Substitutions in an antibody Fv modelled against a phage tail assembly chaperone

The starting design is an antibody Fv that, as modelled, rests both variable domains against the helices and adjoining loops of a Caudoviricetes tail assembly chaperone. All structures and outcomes here come from computational prediction, with no experimental measurement behind them. Residues are numbered sequentially along each chain, not by an antibody convention.

Target sequence: MKNLVGKRVEKSVDFVGDQVVIRKLSVSEVMEVQKLVAEHGGVKEGDDPSNPMALVRGVIRLGVNGADELTDEDFDTFPIDELNTLVSAVLAFSGIGEEAAKEAEGN

Starting design: VH: QVQLKESGPGLVAPSQSLSITCTVSGFSLSDYSMNWVRQPPGKGLEWLGMIESSGTTYYNSALKSRLSISKDNSKSQVFLKMNSLHTDDTARYYCARDYFFIIAYWGQGTTLTVSS VL: DIQMTQSPASLSASVGETVTITCRASGNIVGLLAWYQQKQGKSPQLLVYYAKKLLDGVPSRFSGSGSGTQYSLKINSLQPEDFGSYYCQHSLGESATFGGGTKLEIK

In silico complex, binder last:
């Protein structure tokens, strides 16, 4: 079992007309996501909740291979909905937002 | 200023089709996903489906055989089509803007009555 | 898909009381949960997003809490204008789910 420490479960997903590799989040990374959600989404008066880009960037840096090297400015070059879809793919791959029985169906 | 407004036929006979239009302003449909939600009289909110900025659609699995969502980015309009209407489809229909897992902006809704 | 179990379905309370409404998710949603107030004949209005962030203009007597699968909305010192219906909501990726709702009536 010790020889498996640090091994990642991965898959490829579409992003901006190409492929990226996402990783299933570890227990500690799920805890970090919970912290990101709790801390981000600041307050803006008027017609919006705050822009949660720190949350979006944080999840992608945890769950997408090579994304930890991206600058905040690099993230700003991507369409918002592509980033949101990628966040959703990382979280769903990690069992977040899914019933536990769904993964057991794979037999 | 973000604004959403639904418009539809009001009254439709059973077995016919519904078309409701959501007209938006203050943002671009090329940047945001849009949701459709309905509420039967005296009952709770039911999500119907969504359209992503890319045009990809997702539907409530119980209703997906009867639903179609489309949009026209140049007209700032999102369309909900529902076929084979039943009296149980009587509800207030809302469009709403999704942004990073938050639905903060709702239209005022439009009422559909399905009756003979 | 996530199932959201909201309780109670209805609640009567006096002005000045503190009330709590709960939502249980069928899987971990990491705080990606919103609370809405709906007054009769009106659109739902966002109160709380990301489980505990109050939208600007929402009175501070409202508070959201929870993590993982268990979430709550608390209304301290209930006021006459607080009666109406309340919904929790989670969305991620390909779907969204509302709780069944709570009708809050003033005694």
């Amino acid at each position: 079992m010790k020889n498996l420490v640090g091994k990642r479960v991965e898959k490829s997903v579409d992003f901006v007309g190409d492929q990226v590799v996402i990783r299933k989040l570890s227990v500690s990374e799920v805890m970090e996501v919970q912290k990101l959600v709790a801390e981000h989404g600041g307050v803006k008066e008027g017609d919006d909740p705050s822009n949660p880009m720190a949350l979006v960037r944080g999840v992608i840096r945890l769950g997408v291979n090579g994304a930890d090297e991206l600058t905040d400015e690099d993230f700003d070059t991507f369409p918002i909905d592509e980033l949101n879809t990628l966040v959703s793919a990382v979280l769903a791959f990690s069992g977040i937002g899914e019933e536990a029985a769904k993964e057991a169906e794979g037999n | 200023q973000v604004q959403l407004k639904e418009s539809g036929p009001g009254l439709v006979a059973p077995s016919q089709s519904l078309s409701i239009t959501c007209t938006v302003s203050g943002f671009s449909l090329s940047d945001y996903s849009m949701n459709w939600v309905r509420q039967p009289p005296g009952k709770g909110l039911e999500w119907l489906g969504m359209i992503e900025s890319s045009g990809t659609t997702y539907y409530n699995s119980a209703l997906k055989s009867r639903l179609s969502i489309s949009k026209d980015n140049s007209k700032s309009q999102v369309f909900l089509k529902m076929n084979s209407l039943h009296t149980d489809d009587t509800a207030r229909y809302y469009c709403a803007r999704d942004y990073f897992f938050i639905i903060a902006y709702w239209g005022q809704g439009t009422t559909l009555t399905v009756s003979s | 898909d996530i199932q959201m179990t909201q309780s109670p379905a209805s609640l009567s309370a006096s002005v000045g009381e503190t009330v709590t409404i709960t939502c249980r998710a069928s899987g971990n949603i990491v705080g990606l949960l919103a609370w809405y107030q709906q007054k009769q004949g009106k659109s739902p209005q966002l109160l709380v997003y990301y489980a505990k962030k109050l939208l600007d203009g929402v009175p501070s007597r409202f508070s959201g809490s929870g993590s993982g699968t268990q979430y709550s909305l608390k209304i301290n010192s209930l006021q006459p204008e607080d009666f109406g219906s309340y919904y929790c909501q989670h969305s991620l990726g390909e779907s969204a789910t509302f709780g069944g709702g709570t009708k809050l009536e003033i005694k």

In CDR-H3, heavy Phe100 lies against target Pro52, Met53, Val56, Ile80 and Asn84, and heavy Phe101 against target Asn84 and Val87. Heavy Glu52 and Ser53 hydrogen-bond to target Thr85 and Asp81, respectively. Light Val30 meets target Val33, Gln34 and Ile96, while light Leu92 covers target Ser88, Leu91 and Ile96. Each step modifies the best design so far, called the baseline.

Step 1. With heavy Y99G and F101L and light L32Y and Y50D, the Fv is predicted to grip the target less well. Originally, heavy Tyr99 touches target Ile80, heavy Phe101 meets Asn84 and Val87, and light Leu32 and Tyr50 share Val37. The variant cannot be placed reliably, so no single substitution can be blamed. The baseline stands.

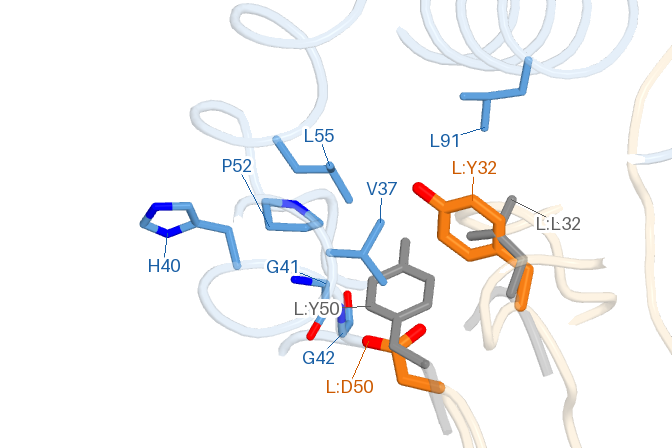
Light Y50D and L32Y near target Val37, Gly41, Pro52 and Leu55, with old side chains gray, new ones orange and target residues blue. Each close-up shows one of several predicted models, with close polar atoms joined by dashes; the text goes by what most predictions agree on, which may be fewer bonds.

Step 2. Heavy E52R improves predicted affinity over the baseline and is carried forward. The glutamate's hydrogen bond to target Thr85 gives way to glancing contact with Asp81, Thr85 and Ser88. These contacts alone do not explain the gain, but replacing a negative charge with a positive one near target Asp81 is plausibly favorable.

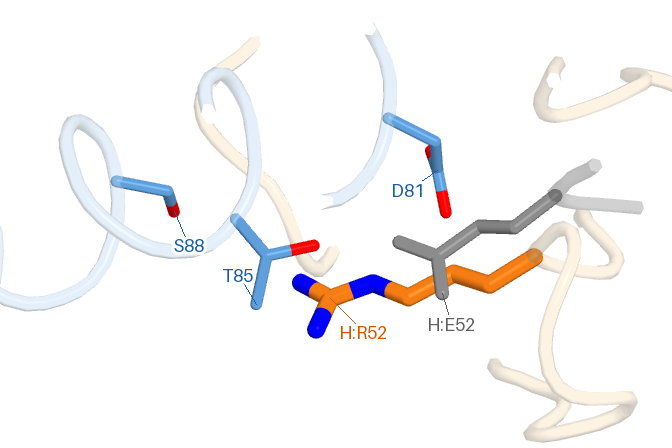
Heavy E52R with target Asp81, Thr85 and Ser88.

Step 3. The heavy Y32F variant is predicted to perform like the baseline and is not adopted. The tyrosine only grazes target Ile80 and Asp81, and the phenylalanine makes no consistent contact. The hydroxyl therefore seems to contribute little.

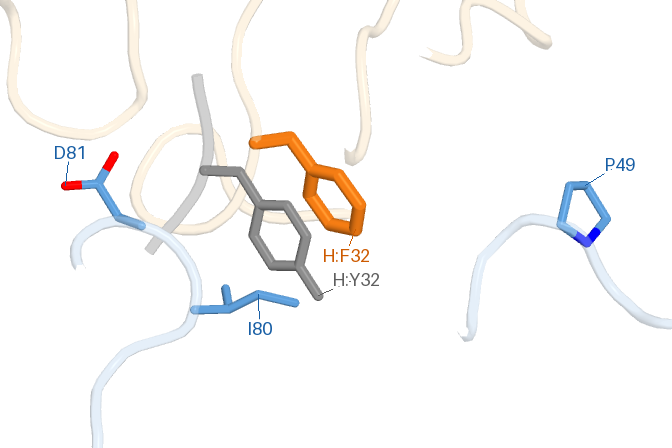
Heavy Y32F with target Pro49, Ile80 and Asp81.

Step 4. Light E94L is expected to make the Fv a more potent binder and joins the baseline. The glutamate has no stable partner, whereas the leucine rests against target Ser88. Light Leu92 also gains a backbone hydrogen bond to that serine, although heavy Ser53 loses its bond to target Asp81. Exchanging an unpaired charge for a nonpolar contact probably helps CDR-L3 settle against this helix.

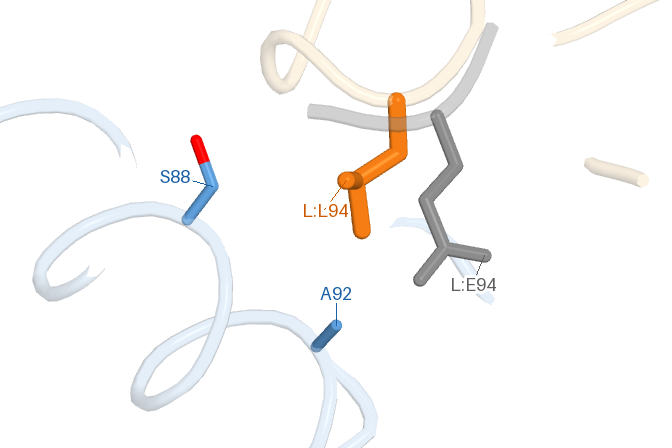
Light E94L with target Ser88 and Ala92.

Step 5. Light L92I is affinity-enhancing in the modelled complex and is retained. Isoleucine preserves the backbone hydrogen bond to target Ser88 and the packing against Leu91 and Ala92, while trading Ile96 for Gly97. Light Thr97 gains a hydrogen bond to target Glu98. Since both side chains are hydrophobic and equal in size, the benefit may come from shape, with branching nearer the backbone fitting the adjacent target loop better.

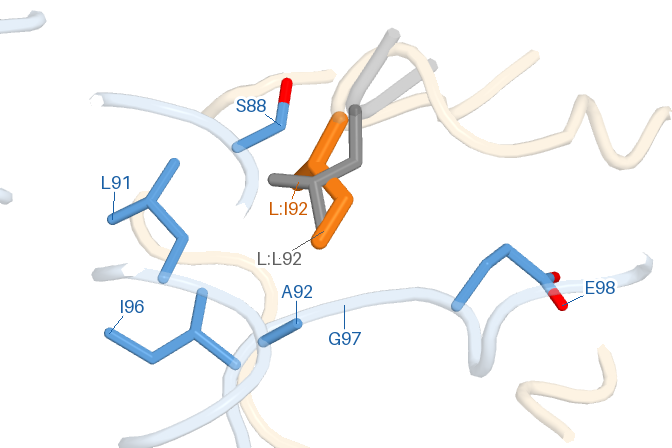
Light L92I with target Ser88, Leu91, Ala92, Ile96 and Gly97.

Step 6. Heavy R52I is predicted to bind far worse and is dropped. In the current baseline the arginine hydrogen-bonds to target Ser88, whereas isoleucine only brushes Thr85. Light Ile92 also loses its bond to target Ser88, and a restored bond from heavy Ser53 to target Asp81 does not compensate. A short nonpolar side chain appears poorly suited to this polar helix face.

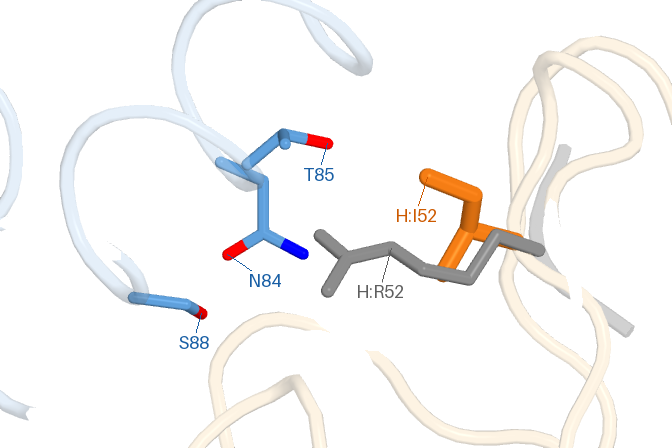
Heavy R52I with target Asn84, Thr85 and Ser88.

Step 7. With light G93D, the predicted grip is far weaker, and glycine stays. Glycine lightly touches target Ser88, while aspartate finds no lasting partner, and light Ile2 loses a backbone hydrogen bond to target Glu98. The local contacts leave so large a loss unexplained. CDR-L3 may need glycine's backbone freedom, or may tolerate a negative charge poorly.

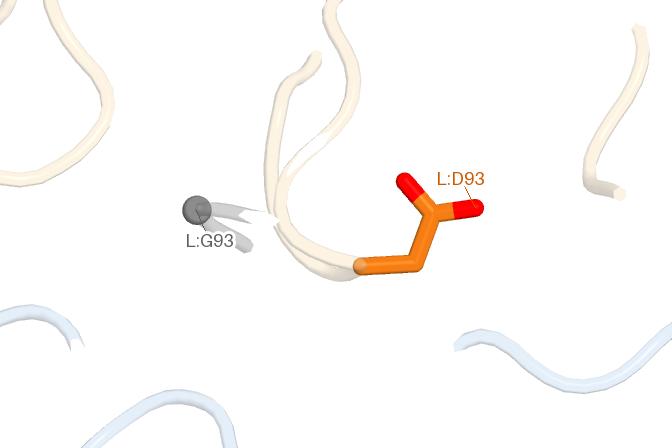
Light G93D, with the old binder laid onto the new pose and no target residue close enough to be drawn.

Step 8. Heavy F101L greatly diminishes predicted affinity and is rejected. Here the phenylalanine packs against target Val87 and Leu91, but leucine only skims Asn84 and Ser88, and the Fv shifts on the target. Hydrophobicity alone seems insufficient: the ring's reach and flat surface probably anchor the pose.

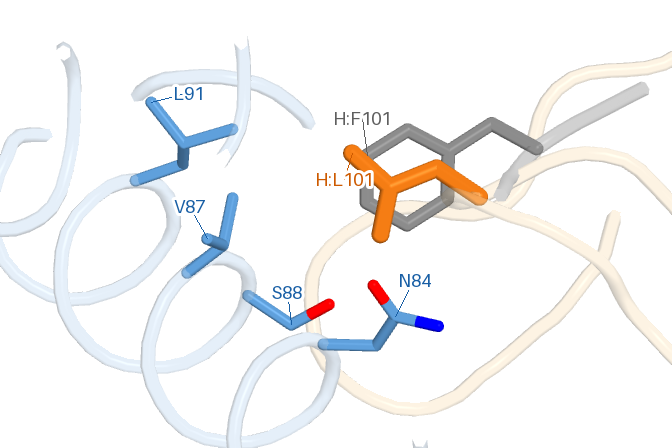
Heavy F101L with target Asn84, Val87, Ser88 and Leu91.

Step 9. The heavy I102V variant is computed to bind much as the baseline does, so isoleucine remains. The shorter valine gives up contact with target Pro49, while light Ser95 gains contact with target Ala100. The proline contact appears dispensable or easily offset.

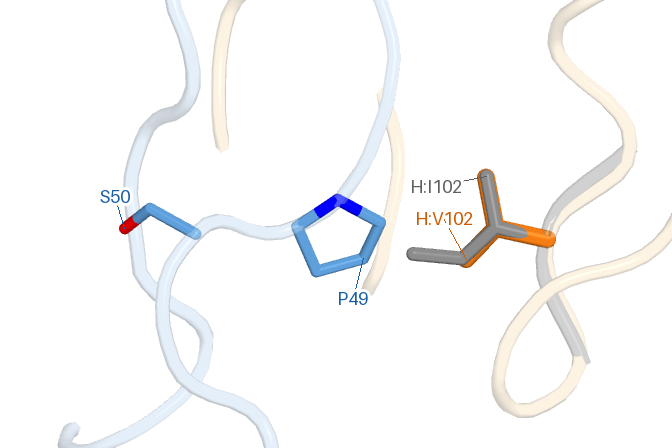
Heavy I102V with target Pro49 and Ser50.

Step 10. Light V30H is expected to leave the Fv far less potent at binding and is discarded. Valine fits against target Val33, Gln34 and Ile96. Histidine adds a hydrogen bond to target Gln34 but loses Val33, and the salt bridge from heavy Arg97 to target Asp48 disappears. The new bond apparently cannot pay for placing a larger, polar ring in a largely hydrophobic site.

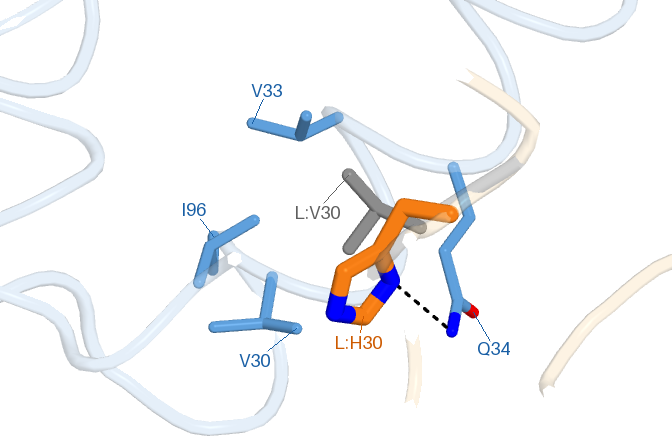
Light V30H with target Val30, Val33, Gln34 and Ile96.

Step 11. Heavy F100V is affinity-neutral in the prediction and is not carried forward. Valine holds target Pro52 and Val56 but no longer reaches Ile80 or Asn84. Heavy Tyr99 picks up target Ile80, and light Tyr50 picks up target Pro52. Neighbors may thus compensate for the smaller side chain, making this ring more replaceable than that of heavy Phe101.

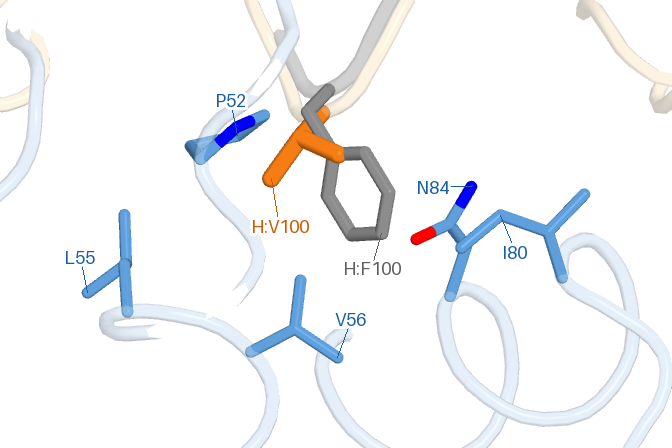
Heavy F100V with target Pro52, Val56, Ile80 and Asn84.

Step 12. Light Y50L brings neither gain nor loss in predicted binding, and tyrosine is kept. Both side chains lie against target Val37 and Leu55, with leucine touching His40 in place of Gly41. Nonpolar coverage seems to matter more here than the ring or its hydroxyl.

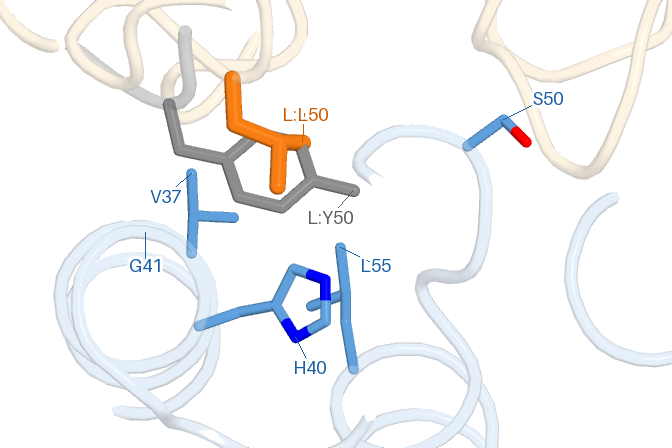
Light Y50L with target Val37, His40, Gly41 and Leu55.

Step 13. With light D56F, the modelled grip is about the same, and the baseline is unchanged. The aspartate's salt bridge to target Lys44 is replaced by phenylalanine contact with Gly46. That such different chemistries perform alike suggests this loop contact is not decisive.

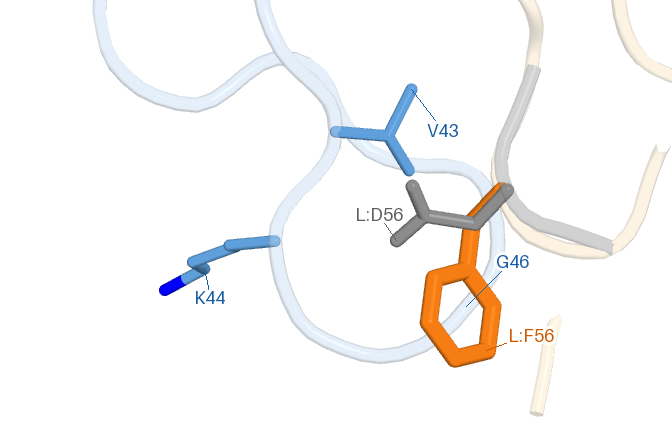
Light D56F with target Val43, Lys44 and Gly46.

Step 14. Heavy Y32D, S33P, T57N and Y105W together improve predicted affinity, and all enter the baseline. Heavy Asp32 gives up the tyrosine's hydrogen bond to target Asp48, and heavy Trp105 gives up contact with target Asp47. Heavy Pro33 grazes target Asp81, where serine had no steady partner, and heavy Asn57, like the threonine before it, only brushes the target's C-terminal end.

The clearer gains lie elsewhere: heavy Arg52 forms a salt bridge with target Asp81, and heavy Ser53 hydrogen-bonds to the same residue, while heavy Arg97 loses its bridge to target Asp48. Better engagement of Asp81 may outweigh the losses, but no individual substitution can be credited.

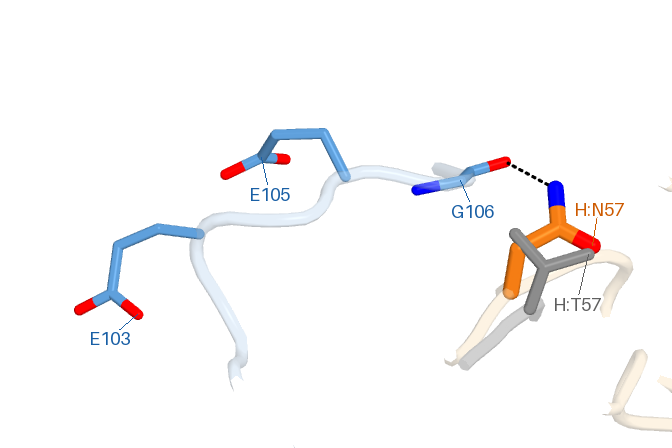
Heavy T57N with target Glu103, Glu105 and Gly106.

Step 15. The light V30F variant is predicted to fall far short of the baseline and is set aside. Phenylalanine keeps target Val33 but leaves Gln34 and Ile96 for Val30, Leu91, Ser94 and Gly95, and the pose moves. Although hydrophobic and in broad contact, the ring seems too bulky to preserve the arrangement that valine supports.

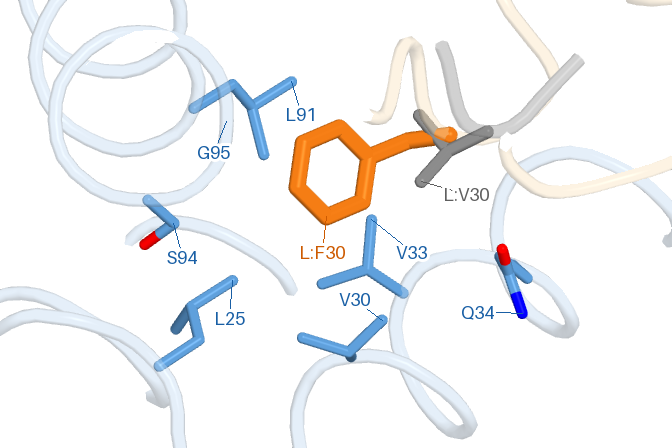
Light V30F with target Val30, Val33, Leu91, Ser94 and Gly95.

Step 16. Light V30R is expected to make binding far less potent and is not retained. Valine's fit against target Val33, Gln34 and Ile96 gives way to a complex with no dependable pose. Taken with histidine and phenylalanine, this suggests a site with little room for larger side chains, where charge may be a further burden.

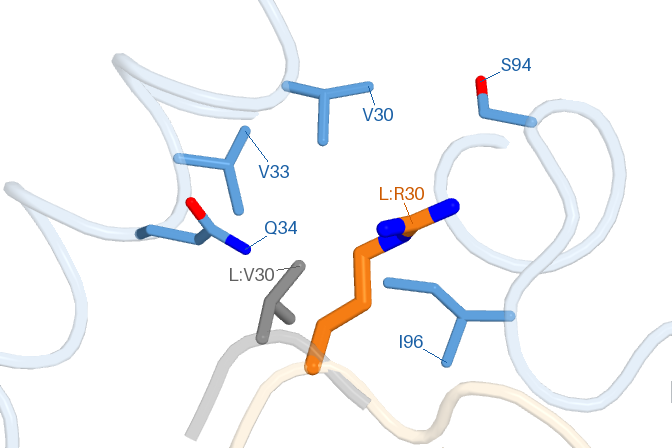
Light V30R with target Val30, Val33, Gln34 and Ile96.

Step 17. Heavy R52Y is affinity-reducing in the model, so arginine stays. Arginine forms a salt bridge with target Asp81 and a hydrogen bond with Thr85, whereas tyrosine only skims these and nearby residues. Heavy Ser53 also loses its backbone bond to target Asp81. Arginine's advantage over glutamate, isoleucine and tyrosine alike probably reflects its combination of reach, hydrogen-bond donors and positive charge.

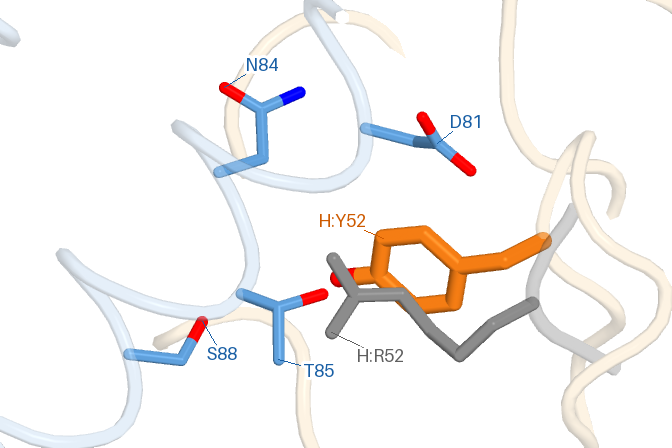
Heavy R52Y with target Asp81, Asn84, Thr85 and Ser88.

The best design overall is that of step 14, carrying heavy Y32D, S33P, E52R, T57N and Y105W and light L92I and E94L. It is predicted to bind far better than the starting design, with a confidently modelled interface.

Final design: VH: QVQLKESGPGLVAPSQSLSITCTVSGFSLSDDPMNWVRQPPGKGLEWLGMIRSSGTNYYNSALKSRLSISKDNSKSQVFLKMNSLHTDDTARYYCARDYFFIIAWWGQGTTLTVSS VL: DIQMTQSPASLSASVGETVTITCRASGNIVGLLAWYQQKQGKSPQLLVYYAKKLLDGVPSRFSGSGSGTQYSLKINSLQPEDFGSYYCQHSIGLSATFGGGTKLEIK

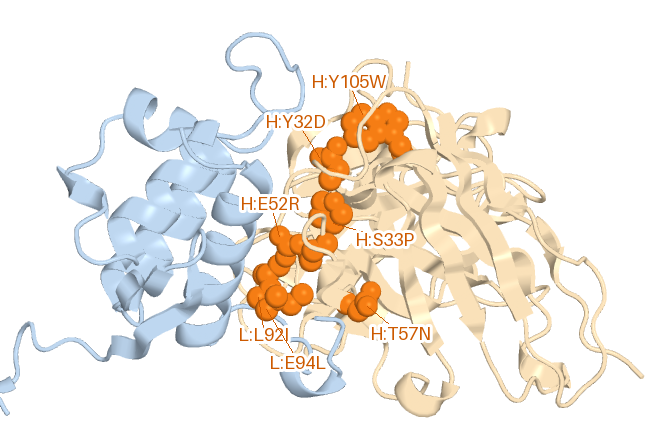
The whole final complex, with the target pale blue, the binder pale orange and side chains that differ from the start shown as orange spheres.

The predictions favor a binder that engages the target helix from Asp81 to Ala92 with both polar and nonpolar side chains. They favor arginine at heavy 52, addressing target Asp81 and Thr85 alongside heavy Ser53, and phenylalanine at heavy 101 against target Val87. In CDR-L3, they favor isoleucine at light 92 against target Leu91 and Ala92, glycine at light 93, and leucine at light 94 against target Ser88. The site formed by target Val33, Gln34 and Ile96 is best served by compact valine at light 30.

Heavy 100 and 102 and light 50 accept the smaller hydrophobic residues tried, and light 56 can forgo its salt bridge, all without predicted gain. The changes to avoid, by these predictions, are enlarging light 30, shrinking heavy 101 to leucine, removing the positive charge at heavy 52, and placing acidic side chains at light 93 or 94.